# Nanobody edits against a Thorarchaeota SWIM-type domain-containing protein

Target, the SWIM-type domain-containing protein from a Thorarchaeota archaeon: MVLNMHEANMIAEPEISQETIQYFRDRYGNRFIRALRAVEEGNVKLYTFQPSGTSLWVVSGREHDYLVMPSVFCSCRSFYQDVVIARKAPFCYHLLAQRIAEIRGQYKTINESDSARRSLLAMLRNAV

Starting nanobody binder, numbered sequentially rather than by an antibody scheme: EVQLVESGGGLVQAGGSLRLSCVASGIIIRLNLMAWYRQPPGNERDWVATIKGDNINYADSVKGRFTVSRDNAKNTLYLQMNSLEPEDTATYYCWDGPLAIWGQGTLVTVSS

Folding the sequences together gives this model.
Amino acid sequence: MVLNMHEANMIAEPEISQETIQYFRDRYGNRFIRALRAVEEGNVKLYTFQPSGTSLWVVSGREHDYLVMPSVFCSCRSFYQDVVIARKAPFCYHLLAQRIAEIRGQYKTINESDSARRSLLAMLRNAV
Amino acid sequence: EVQLVESGGGLVQAGGSLRLSCVASGIIIRLNLMAWYRQPPGNERDWVATIKGDNINYADSVKGRFTVSRDNAKNTLYLQMNSLEPEDTATYYCWDGPLAIWGQGTLVTVSS
């Protein structure tokens, strides 16, 4: 799971304290800084689809958009190489960005029909 | 484990009022995109209302009669239903947008 309930409560505070920043920097390093930046720059989006009620998270990088499934998956190379294969990190910065954005309510919401879901997924796969 | 549990449904006469609750566990809902939906017997699921932060939107059919509110201390979303009509008879569902999670629903029956 990306951030337990205690860590989620720390991130949920209206103003993130220096103690909180130091805690996350010590645990997650540069992934935390990059994640915060992605959230602050508006790069985390939640797509919702009707009538199914399904959702997709997308985190935008500099040149690519990445599919994020909360606590499960990210389509970036770092997730595959560092999290799944090498087990050097518990998650990539995109997963952390999605989690911070969710906790803080800092994400763009885009409502689409279910037919648009397939097109979005195809676009994300082709951008590898 | 993340769960949404609706309650407060029941039988009510037309013109009456009812308050539904949706208790969330395993997530903090304070700022989440959340919604109420309803499924009338034998029909498709209809959107009722959506909340994100302080922004609340309602379906035209319930505007002025239904009110969404949230109690952050109890991590609970509410639907206050007033001036109920037989057409409001449905199973009411709570939905969390971030995880696309549904509650199990609570039945509201409005009699003539």
């Amino acid at each position: 799971m990306v951030l337990n309930m205690h860590e989620a409560n720390m991130i949920a505070e209206p103003e993130i304290s220096q103690e909180t920043i130091q805690y996350f920097r010590d645990r997650y390093g540069n992934r935390f800084i990059r994640a915060l930046r992605a959230v602050e720059e508006g790069n985390v989006k939640l797509y919702t689809f009707q009538p199914s009620g399904t959702s997709l998270w997308v985190v935008s990088g500099r040149e690519h958009d990445y599919l994020v499934m909360p606590s499960v998956f990210c389509s970036c190379r770092s997730f595959y190489q560092d999290v799944v294969i090498a087990r050097k990190a518990p998650f990539c910065y995109h997963l952390l960005a999605q989690r911070i954005a969710e906790i803080r309510g800092q994400y763009k919401t885009i409502n689409e029909s279910d037919s648009a879901r397939r097109s979005l997924l195809a676009m994300l796969r082709n951008a590898v | 484990e993340v769960q949404l549990v609706e309650s407060g449904g029941g039988l009510v006469q037309a013109g009456g009022s009812l308050r539904l609750s949706c208790v969330a566990s395993g997530i903090i809902i304070r700022l989440n995109l959340m919604a109420w939906y309803r499924q009338p017997p034998g029909n498709e699921r209809d959107w009722v209302a959506t909340i994100k932060g302080d922004n609340i939107n309602y379906a035209d059919s319930v505007k002025g009669r239904f009110t969404v509110s949230r109690d952050n201390a109890k991590n609970t979303l509410y639907l206050q239903m007033n001036s109920l009509e037989p057409e409001d008879t449905a199973t009411y569902y709570c939905w969390d947008g971030p995880l696309a999670i549904w509650g199990q629903g609570t039945l509201v029956t409005v009699s003539s």

Nothing here is measured in a laboratory: all structures and outcomes are computed predictions.

Candidate 1. After p.Gly97Ile, predicted affinity is much lower. In the parent sequence, CDR3 residue Gly97 hydrogen bonds through its backbone to Ser55, on a target strand. The variant has no reliably modelled binding position, which suggests that a branched side chain obstructs this close approach.

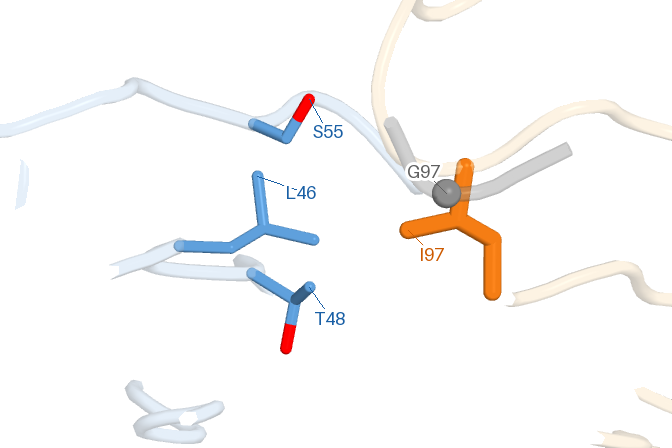
p.Gly97Ile beside target Leu46, Thr48 and Ser55, with the old side chain gray, the new one orange and target residues blue. The close-ups each come from a single predicted structure, whose polar contacts are dashed; the discussion ignores those that don't recur across predictions.

Candidate 2. Carrying p.Arg30Asp, the binder is predicted to attach far less firmly. Arg30, in CDR1, hydrogen bonds to the backbone of target Ala12, whereas with aspartate the complex cannot be modelled with confidence. A short, negative side chain probably cannot replace arginine's long reach and hydrogen-bond donors.

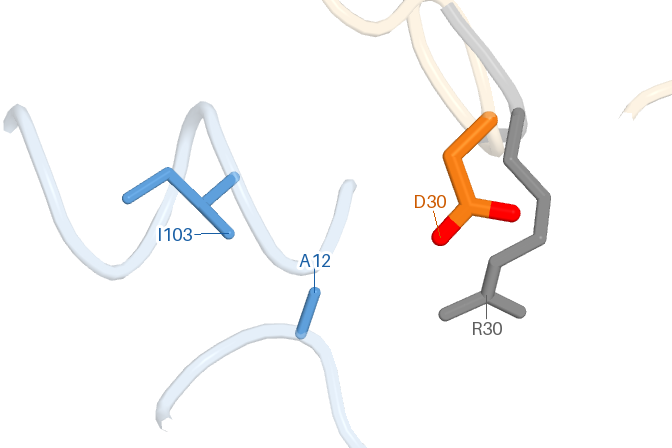
p.Arg30Asp with target Ala12 and Ile103.

Candidate 3. With p.Leu33Phe/p.Leu99Ile, binding is expected to stay about level with the parent sequence. In CDR1, Phe33 keeps the backbone hydrogen bond to target Tyr107 and adds packing against target Thr48 and Thr109. In CDR3, Ile99 loses leucine's contact with target Pro70. Gains and losses may cancel, and neither edit is kept.

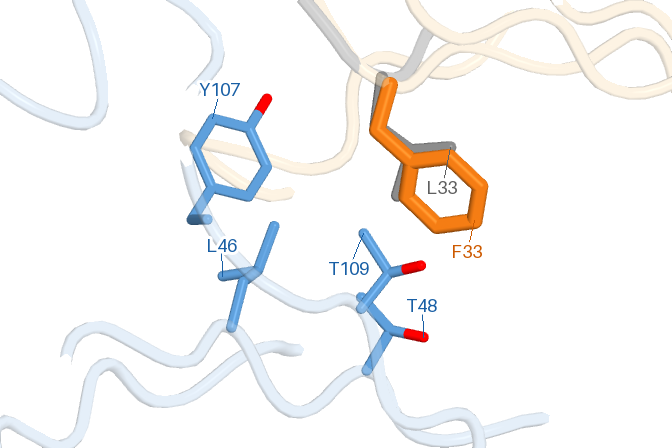
p.Leu33Phe with target Leu46, Thr48, Tyr107 and Thr109.

Candidate 4. The predicted outcome of p.Asn32Arg is improved engagement of the target. In CDR1, Asn32 only grazes target Glu102 and Tyr107, while Arg32 lies against Glu102 and forms a salt bridge with it. This charge pairing plausibly outweighs the loss of binder Leu33's backbone bond to Tyr107. The variant becomes the parent sequence.

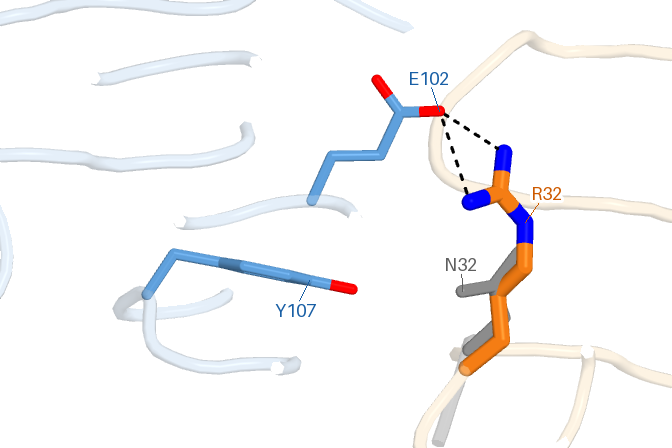
p.Asn32Arg with target Glu102 and Tyr107.

Candidate 5. Variant p.Ile28Val/p.Arg30Met gives a large predicted loss of affinity. Ile28, in CDR1, rests on Met5, Ala8 and Asn9 of a target helix, but the shorter valine holds no lasting contact. Methionine cannot reproduce Arg30's hydrogen bond to target Ala12. Both anchors disappear together, so their shares of the loss are unknown.

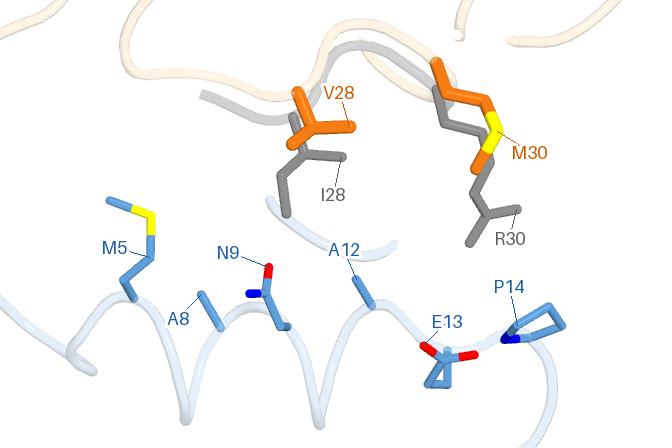
p.Ile28Val/p.Arg30Met with target Met5, Ala8, Asn9, Ala12, Glu13 and Pro14.

Candidate 6. After p.Leu31Glu/p.Trp95Gln, predicted affinity is lower. In CDR1, Glu31 gives up leucine's packing against target Arg104 and forms no steady salt bridge in return. In CDR3, Gln95 preserves tryptophan's hydrogen bond to the backbone of target Gly53, but not its packing on Thr48 and Gly53. Lost nonpolar surface at either position could be responsible.

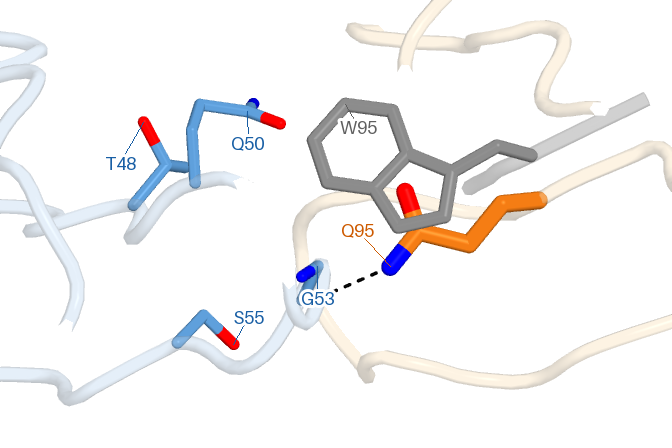
p.Trp95Gln with target Thr48, Gln50, Gly53 and Ser55.

Candidate 7. Carrying p.Arg30Gly, the binder is expected to hold the target less firmly. The hydrogen bond to target Ala12 goes with the side chain. Binder Ile28 also leaves target Ala8 and Asn9, and binder Leu31 leaves target Arg104, suggesting that arginine helps seat this stretch of CDR1.

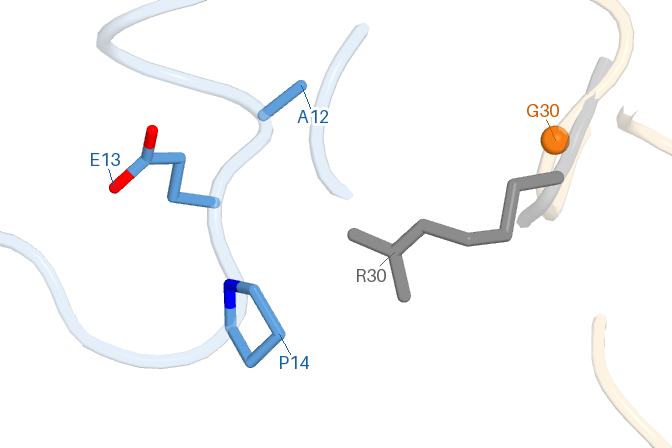
p.Arg30Gly with target Ala12, Glu13 and Pro14.

Candidate 8. With p.Arg30Leu/p.Trp95Asn, binding is expected to fall far below that of the parent sequence. No dependable arrangement of the complex emerges. The edits remove both the arginine that bonds to target Ala12 and the ring that covers target Thr48 and Gly53, and this candidate alone cannot separate their effects.

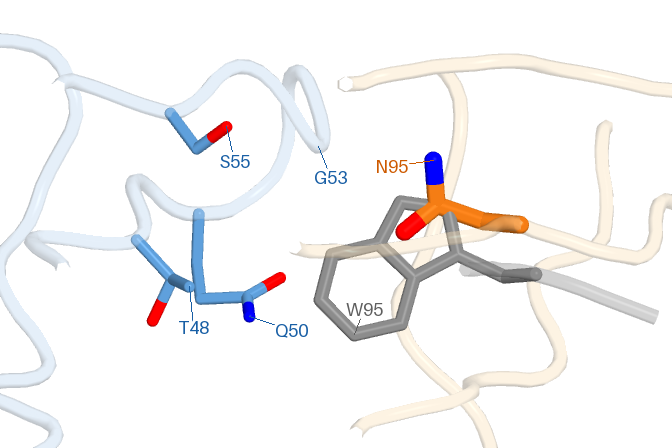
p.Trp95Asn with target Thr48, Gln50, Gly53 and Ser55.

Candidate 9. The predicted outcome of p.Arg30Leu alone is weaker engagement. Leucine merely brushes target Ile103 and has no side-chain donor for the Ala12 backbone, so nonpolar bulk appears a poor substitute for arginine. The loss is milder than in candidate 8, implying that p.Trp95Asn adds to the damage there.

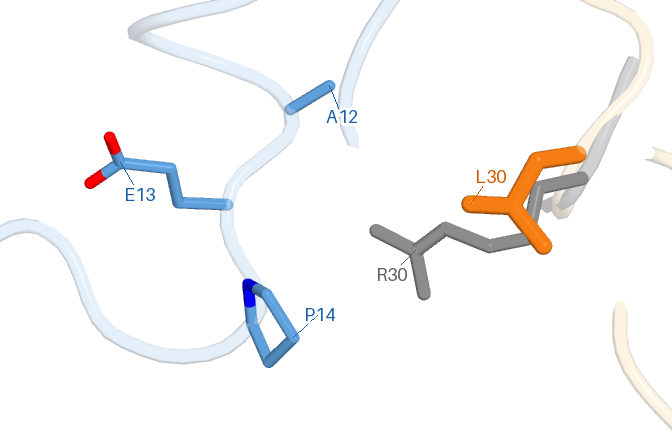
p.Arg30Leu with target Ala12, Glu13 and Pro14.

Candidate 10. Variant p.Gly97Leu gives a large predicted drop in affinity. Where glycine bonds to target Ser55, leucine leaves the binder without a credible placement. It branches farther from the backbone than isoleucine yet also fares badly, so the branch point is unlikely to be the problem.

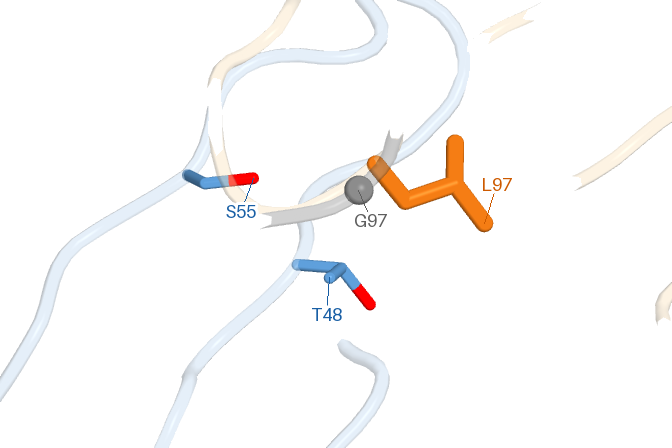
p.Gly97Leu laid onto the parent's pose, with target Thr48 and Ser55.

Candidate 11. After p.Ile29Leu/p.Lys52His, predicted affinity is higher. CDR1 position 29 has no stable target contact with either side chain. In CDR2, His52 retains lysine's hydrogen bond to the backbone of target Gly105 and its packing on Tyr107, but loses the bond to Tyr107 and the packing on Gly105. Binder Ile28 newly reaches target Ala12, and binder Leu33 settles against Tyr107. Better seating of CDR1 may explain the gain, though neither edit is isolated. Both enter the parent sequence.

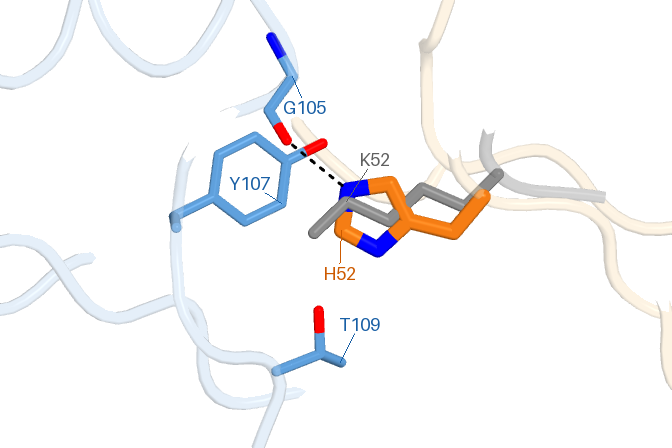
p.Lys52His with target Gly105, Tyr107 and Thr109.

Candidate 12. Carrying p.Leu31Phe/p.Gly53Asn, the binder is predicted to attach more firmly. The larger Phe31 keeps leucine's contact with target Arg104 and extends to target Ala12, spanning two helices. In CDR2, the binder's Gly53 has no regular partner, whereas Asn53 hydrogen bonds to the backbone of target Gly105. Either addition could help, despite lost packing of binder Leu33 on target Tyr107 and binder Pro98 on target Leu46. Both edits are carried forward.

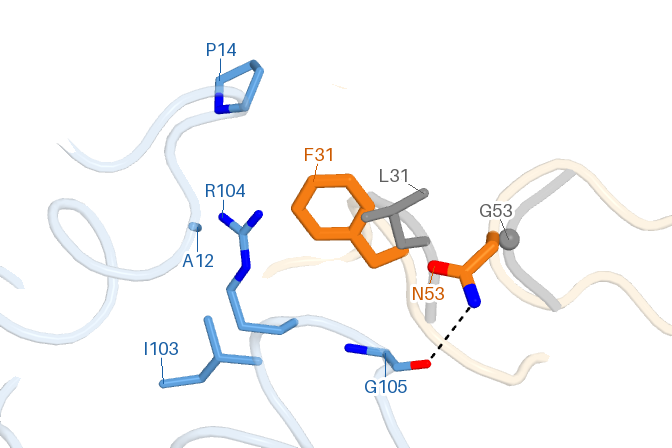
p.Leu31Phe/p.Gly53Asn with target Ala12, Pro14, Ile103, Arg104 and Gly105.

Candidate 13. With p.Leu33Val/p.His52Tyr, binding is expected to decrease sharply from the parent sequence. Leu33 only skims target Leu46, Thr48, Tyr107 and Thr109, while His52 engages target Gly105 and Tyr107. The variant cannot be placed confidently. Tyrosine may be too large for histidine's site, or valine may reshape CDR1, but the pair leaves this unresolved.

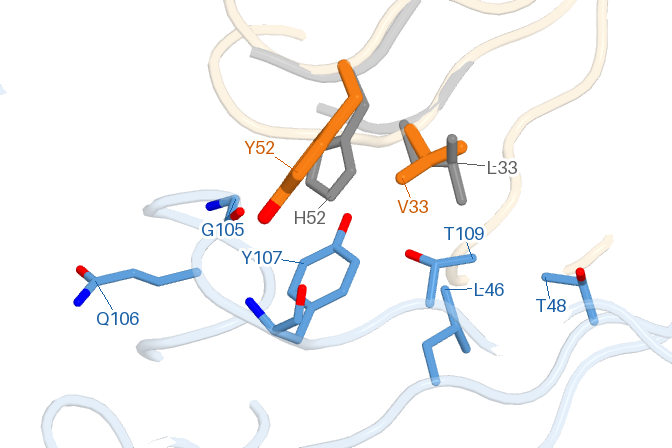
p.Leu33Val/p.His52Tyr laid onto the parent's pose, with target Leu46, Thr48, Gly105, Gln106, Tyr107 and Thr109.

Candidate 14. The predicted outcome of p.Arg32Lys is a large loss of engagement. Lysine keeps the salt bridge to target Glu102 but not arginine's packing against it, and binder Leu99 leaves target Pro70. Arginine's flat guanidinium group seems to supply more than charge. Since binder Leu33 and Pro98 regain contacts, the contact changes do not fully explain so large a drop.

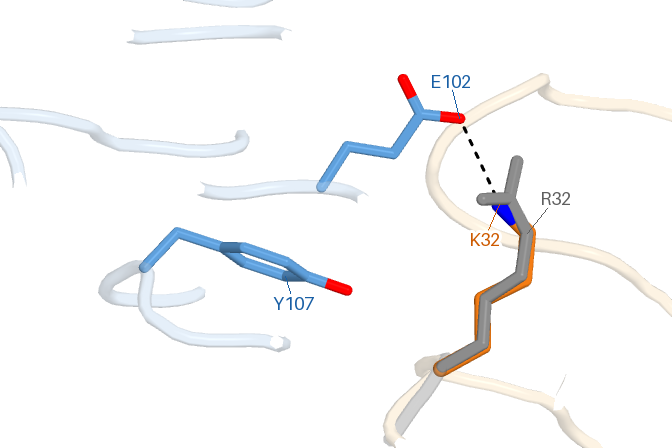
p.Arg32Lys with target Glu102 and Tyr107.

Candidate 15. Variant p.Trp95Phe gives a large predicted affinity loss. Phenylalanine lacks the indole NH for bonding to the backbone of target Gly53, hardly reaches that residue, and no longer covers target Thr48. In the binder's framework, Tyr37 loses its hydrogen bond to target Gln50 and Trp102 leaves target Gly53. The site appears to need both tryptophan's breadth and its donor.

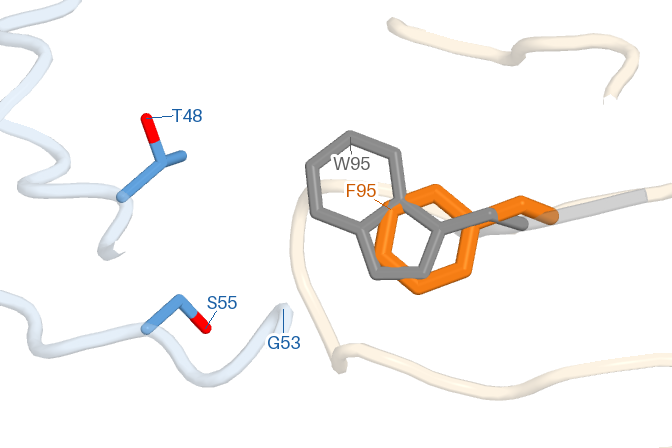
p.Trp95Phe with target Thr48, Gly53 and Ser55.

Candidate 16. After p.Gly97Asn, predicted affinity is much lower. No trustworthy complex is modelled in place of the one where glycine bonds to target Ser55. A smaller polar residue thus fares like isoleucine and leucine, suggesting that the position lacks room for a side chain or needs glycine's backbone freedom.

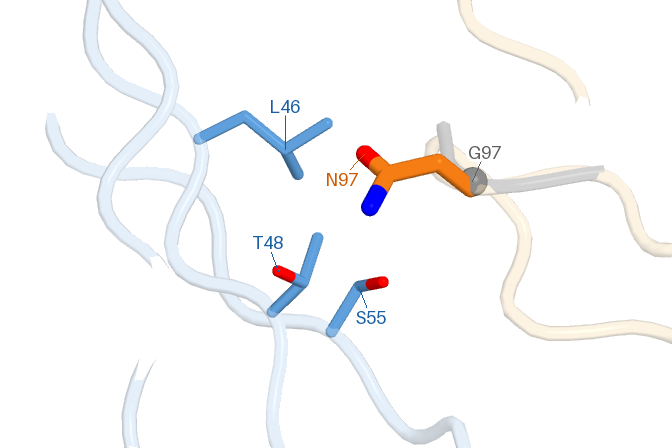
p.Gly97Asn laid onto the parent's pose, with target Leu46, Thr48 and Ser55.

The best design overall is candidate 12, which carries p.Ile29Leu/p.Leu31Phe/p.Asn32Arg/p.Lys52His/p.Gly53Asn. Its interface is modelled with confidence, and it is predicted to bind far better than the starting nanobody.

Final sequence: EVQLVESGGGLVQAGGSLRLSCVASGIILRFRLMAWYRQPPGNERDWVATIHNDNINYADSVKGRFTVSRDNAKNTLYLQMNSLEPEDTATYYCWDGPLAIWGQGTLVTVSS

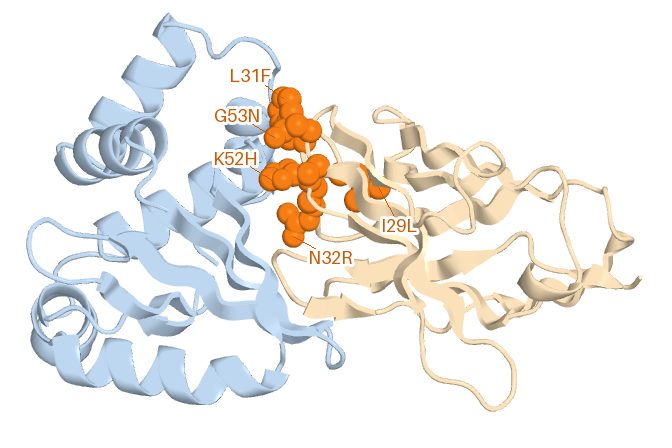
The whole final complex, with the target pale blue, the binder pale orange and side chains that differ from the start as orange spheres.

Along the target's strands, the predictions favor a closely fitted CDR3. Binder Gly97 and Pro98 make backbone hydrogen bonds to target Ser55 and Trp57, and Trp95 supplies a broad ring with a donor at target Thr48 and Gly53. Binder Leu99 and Ala100 add small nonpolar contacts at target Pro70 and Thr54, with framework Tyr37 and Trp102 meeting target Gln50 and Gly53.

At the target's helices, they favor long, positive donors in CDR1: Arg32 for Glu102 and Arg30 for the Ala12 backbone. Beside these sit hydrophobic Ile28, against target Met5, Ala8, Asn9 and Ala12, and aromatic Phe31, between target Ala12 and Arg104. In CDR2, polar His52 and Asn53 suit the backbone of target Gly105. The support for positions 28, 31, 52 and 53 comes only from paired edits.

The predictions argue against adding a side chain at binder position 97, shrinking Trp95, or replacing either arginine. Even the seemingly conservative p.Arg32Lys and p.Trp95Phe bring large predicted losses, so matching charge or aromatic character alone appears insufficient for this target.